Nanobody substitutions against an Acidobacteriota four-helix bundle protein

This site on a four-helix bundle protein from Acidobacteriota posed a problem of mixed chemistry. Aspartates, lysines and serines lay among leucines, a valine and prolines, across helices and adjoining loops. A binder had to cover the nonpolar surface while replacing the hydrogen bonds that the polar groups would otherwise make with water.

Target sequence: MAGKDMQDFRNLQVWQKAHELVLVVYDLTQDFPKEELFGLRHSLRRTCVDIPAYIAEGSGKASDSEFSRCIGSALGLANRLEYFVLLAFDLKLLSEPSNTKLSQSIVELKKRLNAFNRSLRT

Starting nanobody, numbered sequentially along its chain: EVQLVESGGGLVQPGGSLTLSCAASGFTFSKYGMAWYRQAPGKKRELVAYITRSGLTYYMKSVKGRFTISRDNAKNSVYLQMNSLRAEDTAVYYCAAVRSSSPDEYWGQGTLVTVSS

Predicted structure:
Amino acid sequence: MAGKDMQDFRNLQVWQKAHELVLVVYDLTQDFPKEELFGLRHSLRRTCVDIPAYIAEGSGKASDSEFSRCIGSALGLANRLEYFVLLAFDLKLLSEPSNTKLSQSIVELKKRLNAFNRSLRT
Amino acid sequence: EVQLVESGGGLVQPGGSLTLSCAASGFTFSKYGMAWYRQAPGKKRELVAYITRSGLTYYMKSVKGRFTISRDNAKNSVYLQMNSLRAEDTAVYYCAAVRSSSPDEYWGQGTLVTVSS
Repeated sequence: MAGKDMQDFRNLQVWQKAHELVLVVYDLTQDFPKEELFGLRHSLRRTCVDIPAYIAEGSGKASDSEFSRCIGSALGLANRLEYFVLLAFDLKLLSEPSNTKLSQSIVELKKRLNAFNRSLRT
Repeated sequence: EVQLVESGGGLVQPGGSLTLSCAASGFTFSKYGMAWYRQAPGKKRELVAYITRSGLTYYMKSVKGRFTISRDNAKNSVYLQMNSLRAEDTAVYYCAAVRSSSPDEYWGQGTLVTVSS
């Protein structure tokens, strides 16, 4: 079973952008009130961490079809994260600049995930 | 008392450069994100650039690649380096300090940047 070199996910731009998004989410949620420690802060952080985790998992799969499935899961989580950011802003848990940064980072990441997924299917 | 004092505005020709500075006092600077906003006459105020407390940055599309935000926590200061200036960059520029998870924000009084030949 040595017909394909394992891809190093650290070299994937889509993973690099997803990892950067995780750092932004952790930075911008660190001052959430204690009431949200096991609420929305947890949801934001849990969701965002799994995005680059699915990309890394997929890079270890034997086929591009299996990788594409993991990218689909990452896209689903990016959509979920976008909702949680919307909610955090509407609840006044995020400042306007923080909301702008996160929202644009998520939109950009979704575009890169879609483009990467298309490249796996061709 | 919280103070944000902008400086470095002025008149510059198109293609020129300016550096805006904002000196902060009266709060724990390293716990705040810092932003530059601008407002042209008759237009809504818009976010130009943002730097988080940890140094991550955001830029509006029209200034990306031309403007650079930076901060110096030892000097309680944030900077906006503006290169390749255009007439559309003419505005009053405001420094703001924001907590990521709070509606609390502090504002400077603004500095005028005019880009005109």

All structures and binding outcomes here were predicted from modeled complexes, and none was measured. Each design was compared with its parent, the best design up to that point.

The first design made Tyr50Trp+Thr57Glu in the binder's CDR2 loop. Tyr50 had rested on target Pro97 and hydrogen-bonded to Ser98, while the Thr57 backbone bonded to target Lys101. In short, the prediction was worse binding. No reliable pose emerged, so neither the larger ring nor the added charge could be singled out.

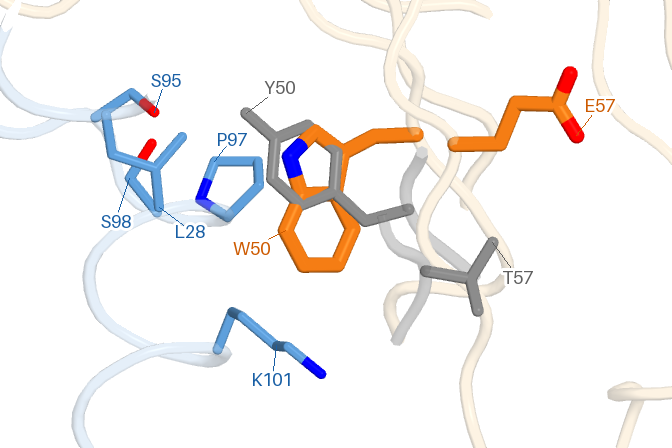
Tyr50Trp+Thr57Glu near target Pro97, Ser98 and Lys101, with old side chains gray, new ones orange and target residues blue. These views use one predicted model apiece and draw its polar contacts as dashes; the discussion ignores those that don't recur across predictions.

Ser54Thr+Thr57Gln altered the CDR2 serine that hydrogen-bonded to target Asp27, along with the threonine beside target Lys101. With this pair, the model suggested, the binder might well bind less avidly. Its placement was uncertain, though a branched side chain may have fitted poorly beside the aspartate.

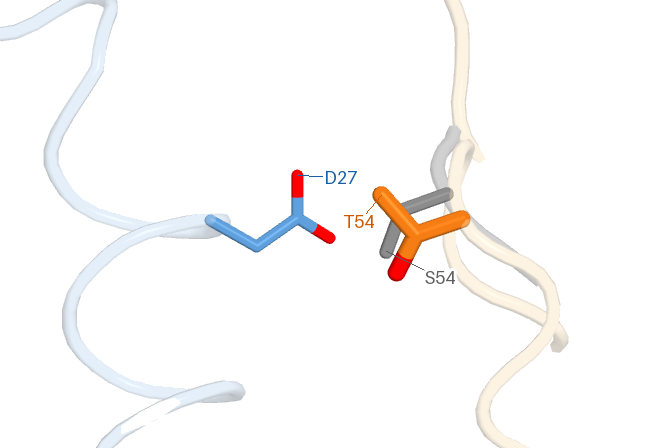
Ser54Thr beside target Asp27.

Ser54Tyr+Arg99Asn replaced the same serine and the CDR3 arginine that formed a salt bridge with target Asp31. On a quick reading, the pair seemed to hurt predicted binding badly. There was no dependable pose, but lost charge pairing and crowding by the tyrosine were both plausible causes.

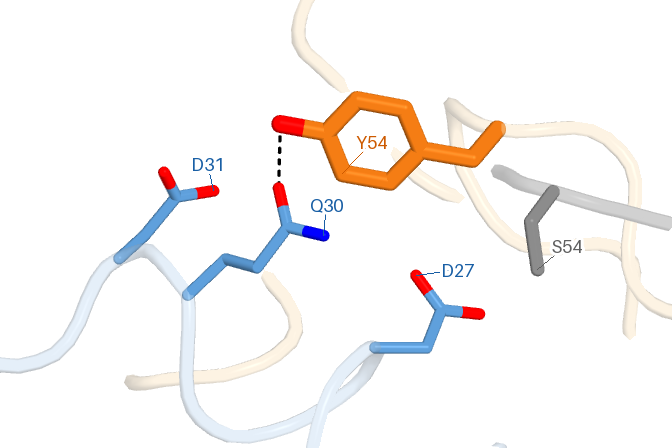
Ser54Tyr with target Asp27, Gln30 and Asp31.

Ser100Asp+Pro103Gln changed CDR3, where Ser100 had touched target Leu28 and bonded to the backbones of Leu28 and Ser95, and Pro103 had grazed target Lys92. In the computational screen, the pair was predicted to strengthen binding, and it became the parent. Asp100 lay against target Leu94 and hydrogen-bonded to the Ser95 backbone and the Ser95 and Ser98 side chains. Binder Tyr50, Thr52 and Val98 also gained packing. Gln103 held no steady contact, so the likelier contributor was the carboxylate, a good acceptor for clustered hydroxyl and amide donors.

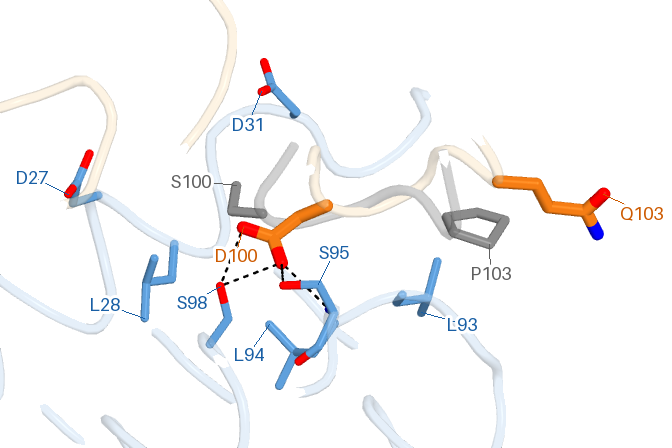
Ser100Asp+Pro103Gln with target Leu28, Leu94, Ser95 and Ser98.

Thr52Arg+Tyr58Leu returned to CDR2. Thr52 had bonded to target Asp27 and touched Leu28, and Tyr58 had lain across target Thr100, Lys101 and Gln104. Under these substitutions, the interface was expected to weaken. Arg52 formed a salt bridge with target Asp27, but Leu58 fell short of target Gln104, and binder Tyr50, Arg53 and Asp100 lost packing. The new charge pair apparently did not offset those losses.

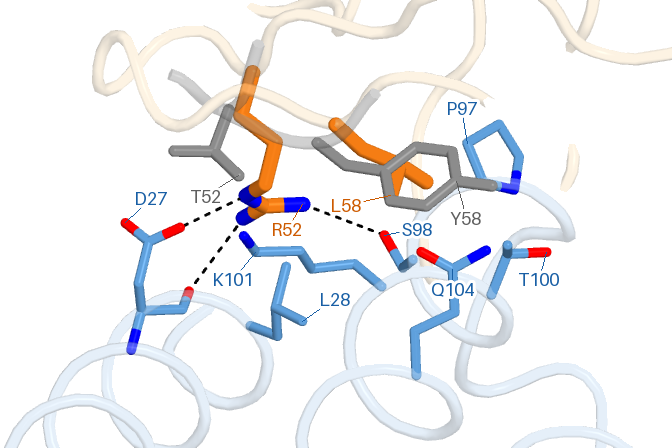
Thr52Arg+Tyr58Leu with target Asp27, Leu28, Thr100, Lys101 and Gln104.

Arg53Ser+Tyr58Glu replaced that tyrosine and the CDR2 arginine that touched target Gln30 and paired with Asp31. The short version was a prediction of much worse binding. The complex could not be modeled with confidence, but giving up both a salt bridge and a broad aromatic surface was a reasonable explanation.

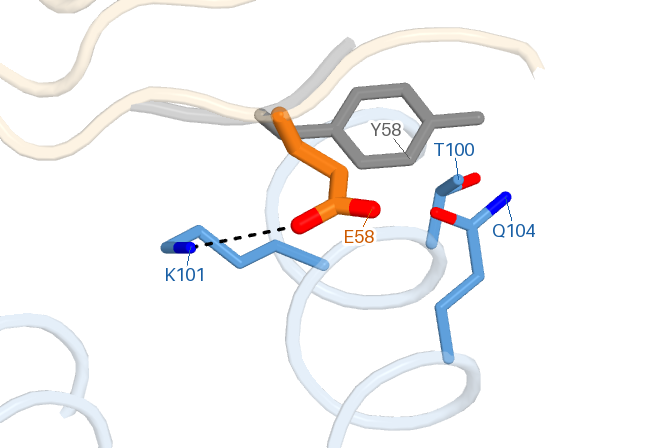
Tyr58Glu with target Thr100, Lys101 and Gln104.

Thr57Ile+Val98Thr changed the residue whose backbone bonded to target Lys101 and the CDR3 valine resting on target Ser95 and Pro97. With both, the modeled binder might well hold the target less avidly. Ile57 made no lasting contact, and Thr98 kept only target Pro97. The lost backbone bond may have mattered, as may the smaller nonpolar surface offered to the proline.

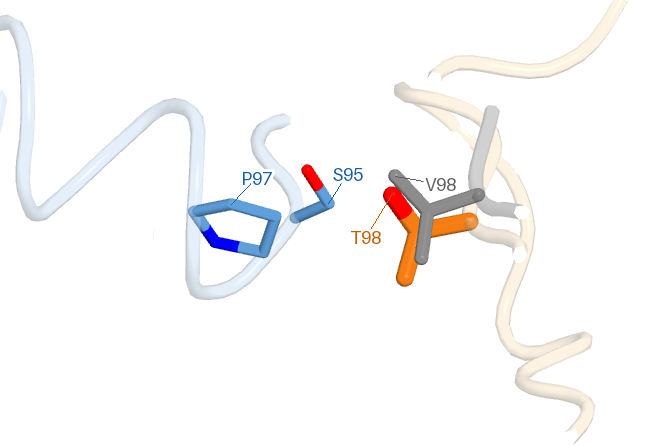
Val98Thr with target Ser95 and Pro97.

Arg53Lys+Asp100Ile exchanged the arginine paired with target Asp31 and the aspartate bonded to target Ser95 and Ser98. At a glance, computed binding seemed to suffer greatly. No trustworthy pose was available, although an isoleucine side chain could not have supplied the aspartate's hydrogen bonds.

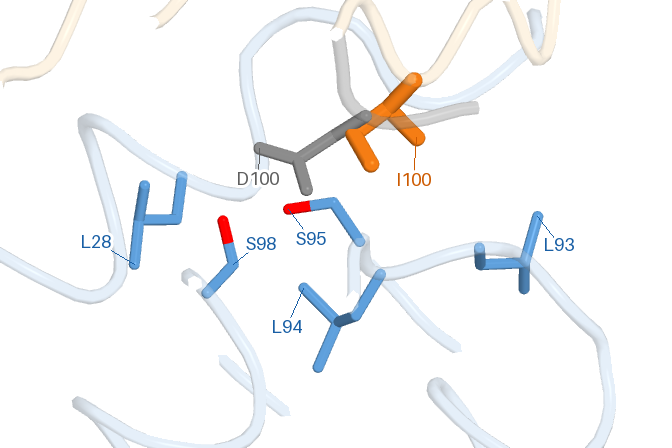
Asp100Ile with target Leu94, Ser95 and Ser98.

Tyr50Val+Asp100Gln altered two hydrogen-bond partners of target Ser98, the first of which also covered target Pro97. The screen predicted much weaker binding and left the pose unresolved. Valine lacked the ring and hydroxyl, and glutamine was longer than aspartate and neutral, so both links to the serine may have failed.

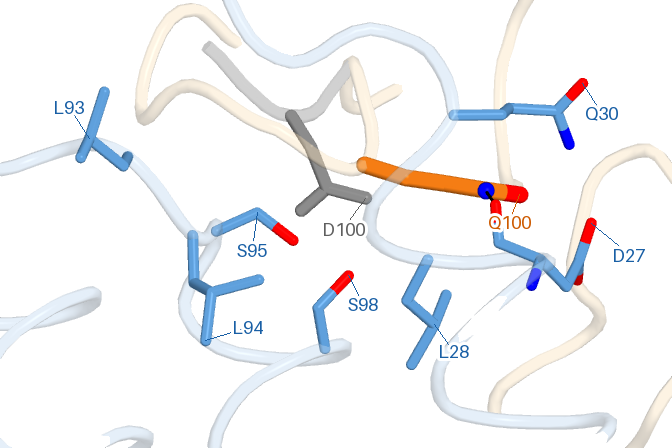
Asp100Gln with target Leu28, Ser95 and Ser98.

Thr57Asp+Ser101Trp changed the threonine beside target Lys101 and the CDR3 serine that bonded to the backbones of target Asp31 and Leu93. Under this pair, the modeled interface became weaker. Trp101 spread over target Asp31, Pro33 and Leu93 and kept the main-chain bond to Leu93, but Asp57 found no steady partner despite the nearby lysine. Either that loss or the bulk in CDR3 could have outweighed the added packing.

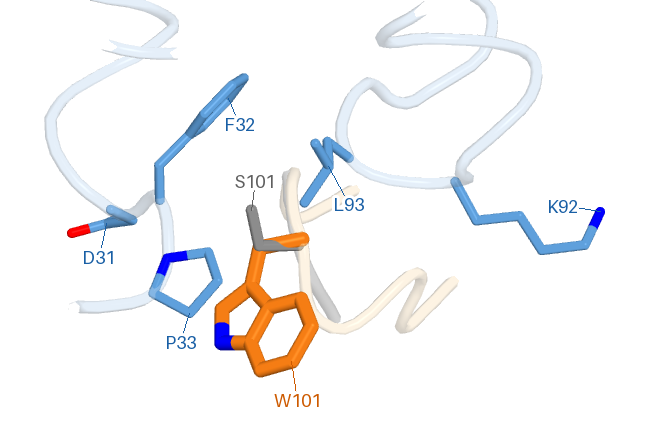
Ser101Trp with target Asp31, Pro33 and Leu93.

Tyr58Phe+Val98Tyr removed the hydroxyl from the ring on target Thr100, Lys101 and Gln104, and enlarged the residue on target Ser95 and Pro97. In brief, worse binding was predicted. Tyr98 kept the valine's partners, whereas Phe58 shifted to target Val24 and Lys101, and binder Thr57 lost its backbone bond. The contacts pointed toward disturbance in CDR2, without excluding a cost from the new hydroxyl on Tyr98.

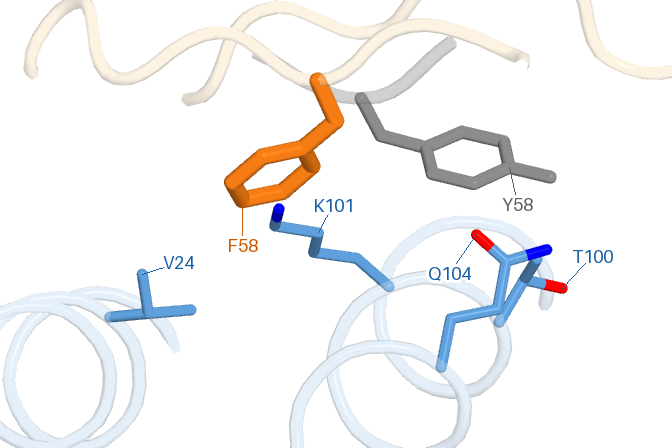
Tyr58Phe with target Val24, Thr100, Lys101 and Gln104.

Tyr58Glu+Val98Trp revisited the same two packing residues, facing target Lys101 and Pro97 respectively. With these substitutions, the binder was expected to bind far less avidly. No credible pose resulted. Glu58 had now appeared in two large setbacks, which cast suspicion on it, though tryptophan may also have been too big.

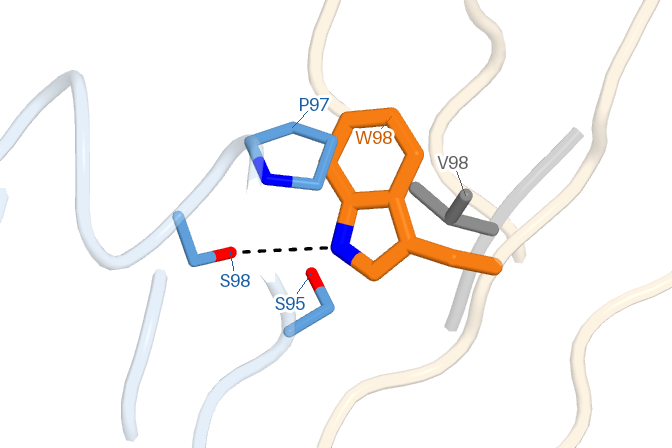
Val98Trp with target Ser95, Pro97 and Ser98.

Thr57Tyr+Asp100Tyr put rings in place of the threonine bonded to target Lys101 and the aspartate bonded to target Ser95 and Ser98. On a quick pass, this seemed to hurt predicted binding. Tyr57 preserved the backbone bond. Tyr100 turned toward target Asp27, Leu28 and Gln30, bonding to Asp27, but no longer engaged either serine hydroxyl, which was probably a poor trade.

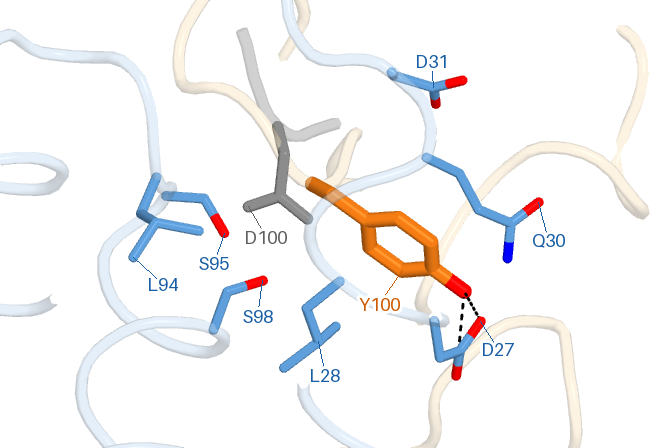
Asp100Tyr with target Asp27, Leu28, Gln30, Ser95 and Ser98.

Arg53Lys+Asp100Ala again replaced the arginine at target Gln30 and Asp31 and the aspartate at the target serines. In the screen, the pair was predicted to weaken binding. Lys53 kept the salt bridge but lost target Gln30. Ala100 touched target Leu28 and bonded to the serines only through its own backbone, which suggested that main-chain bonds were an incomplete replacement for the carboxylate.

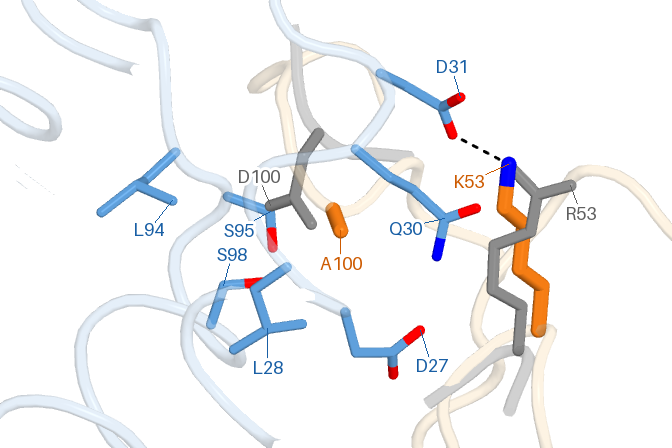
Arg53Lys+Asp100Ala with target Gln30, Asp31, Ser95 and Ser98.

Val98Phe+Ser101Gly changed the valine on target Ser95 and Pro97 and the serine bonded to the backbones of target Asp31 and Leu93. The short version was a prediction of much better binding, and this design became the parent. Phe98 had the same partners as valine, and Gly101 kept only the main-chain bond to target Leu93, so the contacts alone did not explain the gain. A phenyl ring may have covered the proline more fully, or glycine may have relaxed the loop.

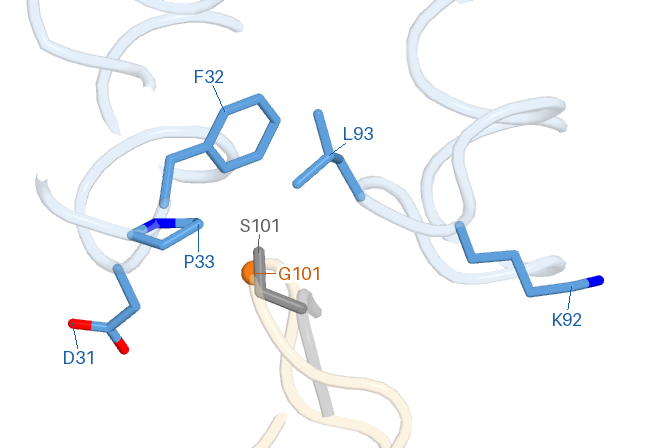
Ser101Gly with target Asp31, Phe32 and Leu93.

Tyr50Val+Leu56Lys replaced the tyrosine on target Pro97 and Ser98 and the CDR2 leucine against target Val24 and Asp27. Under this pair, the interface was predicted to become much weaker. Val50 still touched target Pro97 but lost Ser98, while Lys56 lay on target Leu23 and Val24. The missing hydrogen bond and a charge beside nonpolar residues were both likely costs.

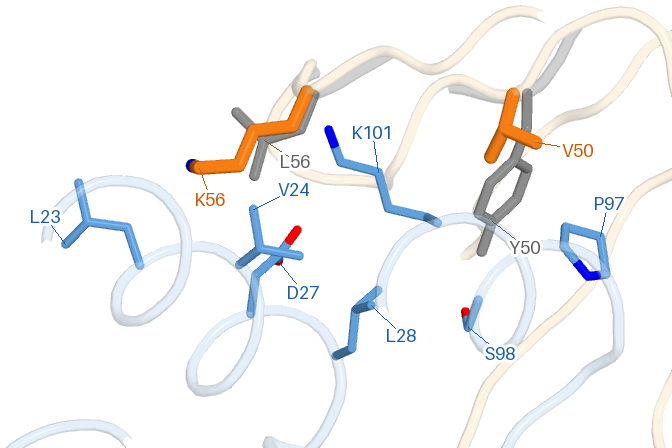
Tyr50Val+Leu56Lys with target Leu23, Val24, Pro97 and Ser98.

Ser54Gly+Leu56Met changed that leucine and the serine bonded to target Asp27. With these, the model indicated, the binder might well bind more avidly, and both were carried forward. Gly54 bonded to target Asp27 through its backbone, and Met56 settled on target Leu23 and Val24. Methionine thus reached the same patch as lysine without bringing a charge, and glycine may have eased the turn, though their contributions were not separated.

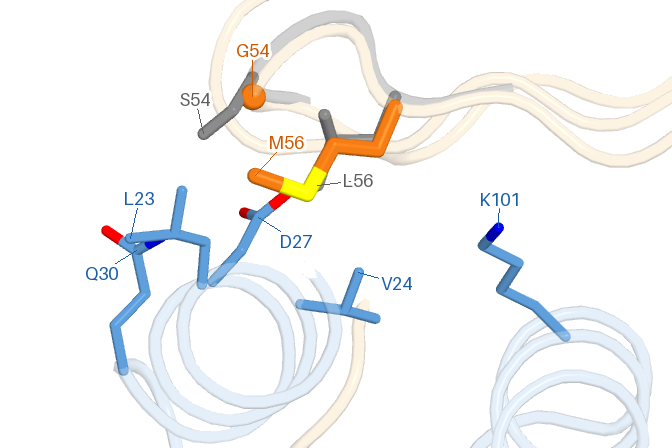
Ser54Gly+Leu56Met with target Leu23, Val24 and Asp27.

Lys31Pro+Tyr50Gly altered a CDR1 lysine that only brushed target Asp31 and the tyrosine on target Pro97 and Ser98. At first reading, the pair seemed to hurt computed binding severely. Pro31 stayed marginal, Gly50 had no stable contact, and binder Thr57 lost its backbone bond. Binder Ala35 and Tyr37 picked up contact with target Pro97 but apparently could not replace the ring.

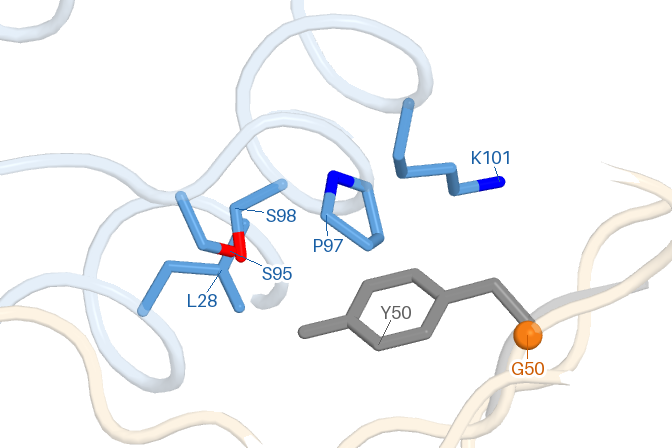
Tyr50Gly with target Pro97, Ser98 and Lys101.

Tyr58Leu+Gly101Ser replaced the ring across target Thr100, Lys101 and Gln104 and restored serine where glycine bonded to target Leu93. The screen predicted weaker binding. Ser101 regained its bond to the target Asp31 backbone, but Leu58 again missed target Gln104, and binder Leu47 lost target Thr100. Reduced packing was a plausible cause, as was the loss of glycine's flexibility.

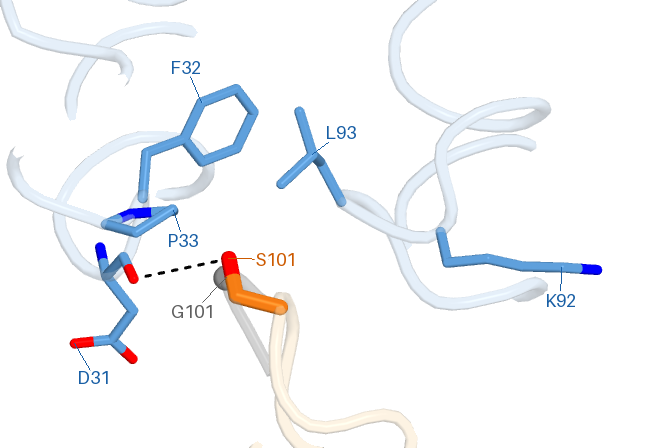
Gly101Ser with target Asp31, Phe32 and Leu93.

The best design overall carried Ser54Gly+Leu56Met+Val98Phe+Ser100Asp+Ser101Gly+Pro103Gln. Its interface was modeled with confidence, and it was predicted to bind far better than the starting nanobody.

Final sequence: EVQLVESGGGLVQPGGSLTLSCAASGFTFSKYGMAWYRQAPGKKRELVAYITRGGMTYYMKSVKGRFTISRDNAKNSVYLQMNSLRAEDTAVYYCAAFRDGSQDEYWGQGTLVTVSS

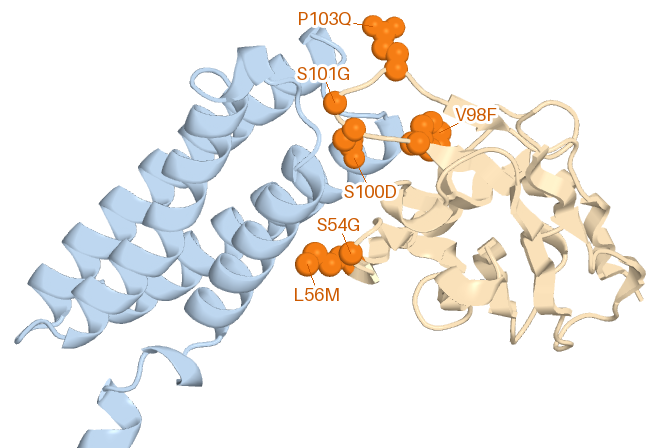
The whole final complex, with the target pale blue, the binder pale orange and side chains that differ from the start as orange spheres.

The predictions favored a binder that gripped the target from Ser95 to Ser98 with both rings and hydrogen bonds. Binder Tyr50 and Phe98 covered target Pro97, and binder Asp100 engaged both serines. From the framework, Tyr37 bonded to target Glu96 and Leu47 added packing. Binder Tyr58 spanned target Thr100, Lys101 and Gln104, next to the backbone bond from binder Thr57. At the acidic patch, the favored arrangement kept binder Arg53 and Arg99 on target Asp31, and binder Thr52 and a small Gly54 on target Asp27. It also placed a flexible nonpolar side chain at binder position 56 and glycine at 101.

The predictions disfavored designs that replaced binder Tyr50, Thr57, Tyr58, Asp100 or either of those arginines, enlarged position 54, or put lysine at 56. Designs with threonine, tyrosine or tryptophan at binder position 98 also fared worse, so an aromatic ring there was no guarantee. Because every substitution came paired with another, these preferences remained inferences about the individual positions.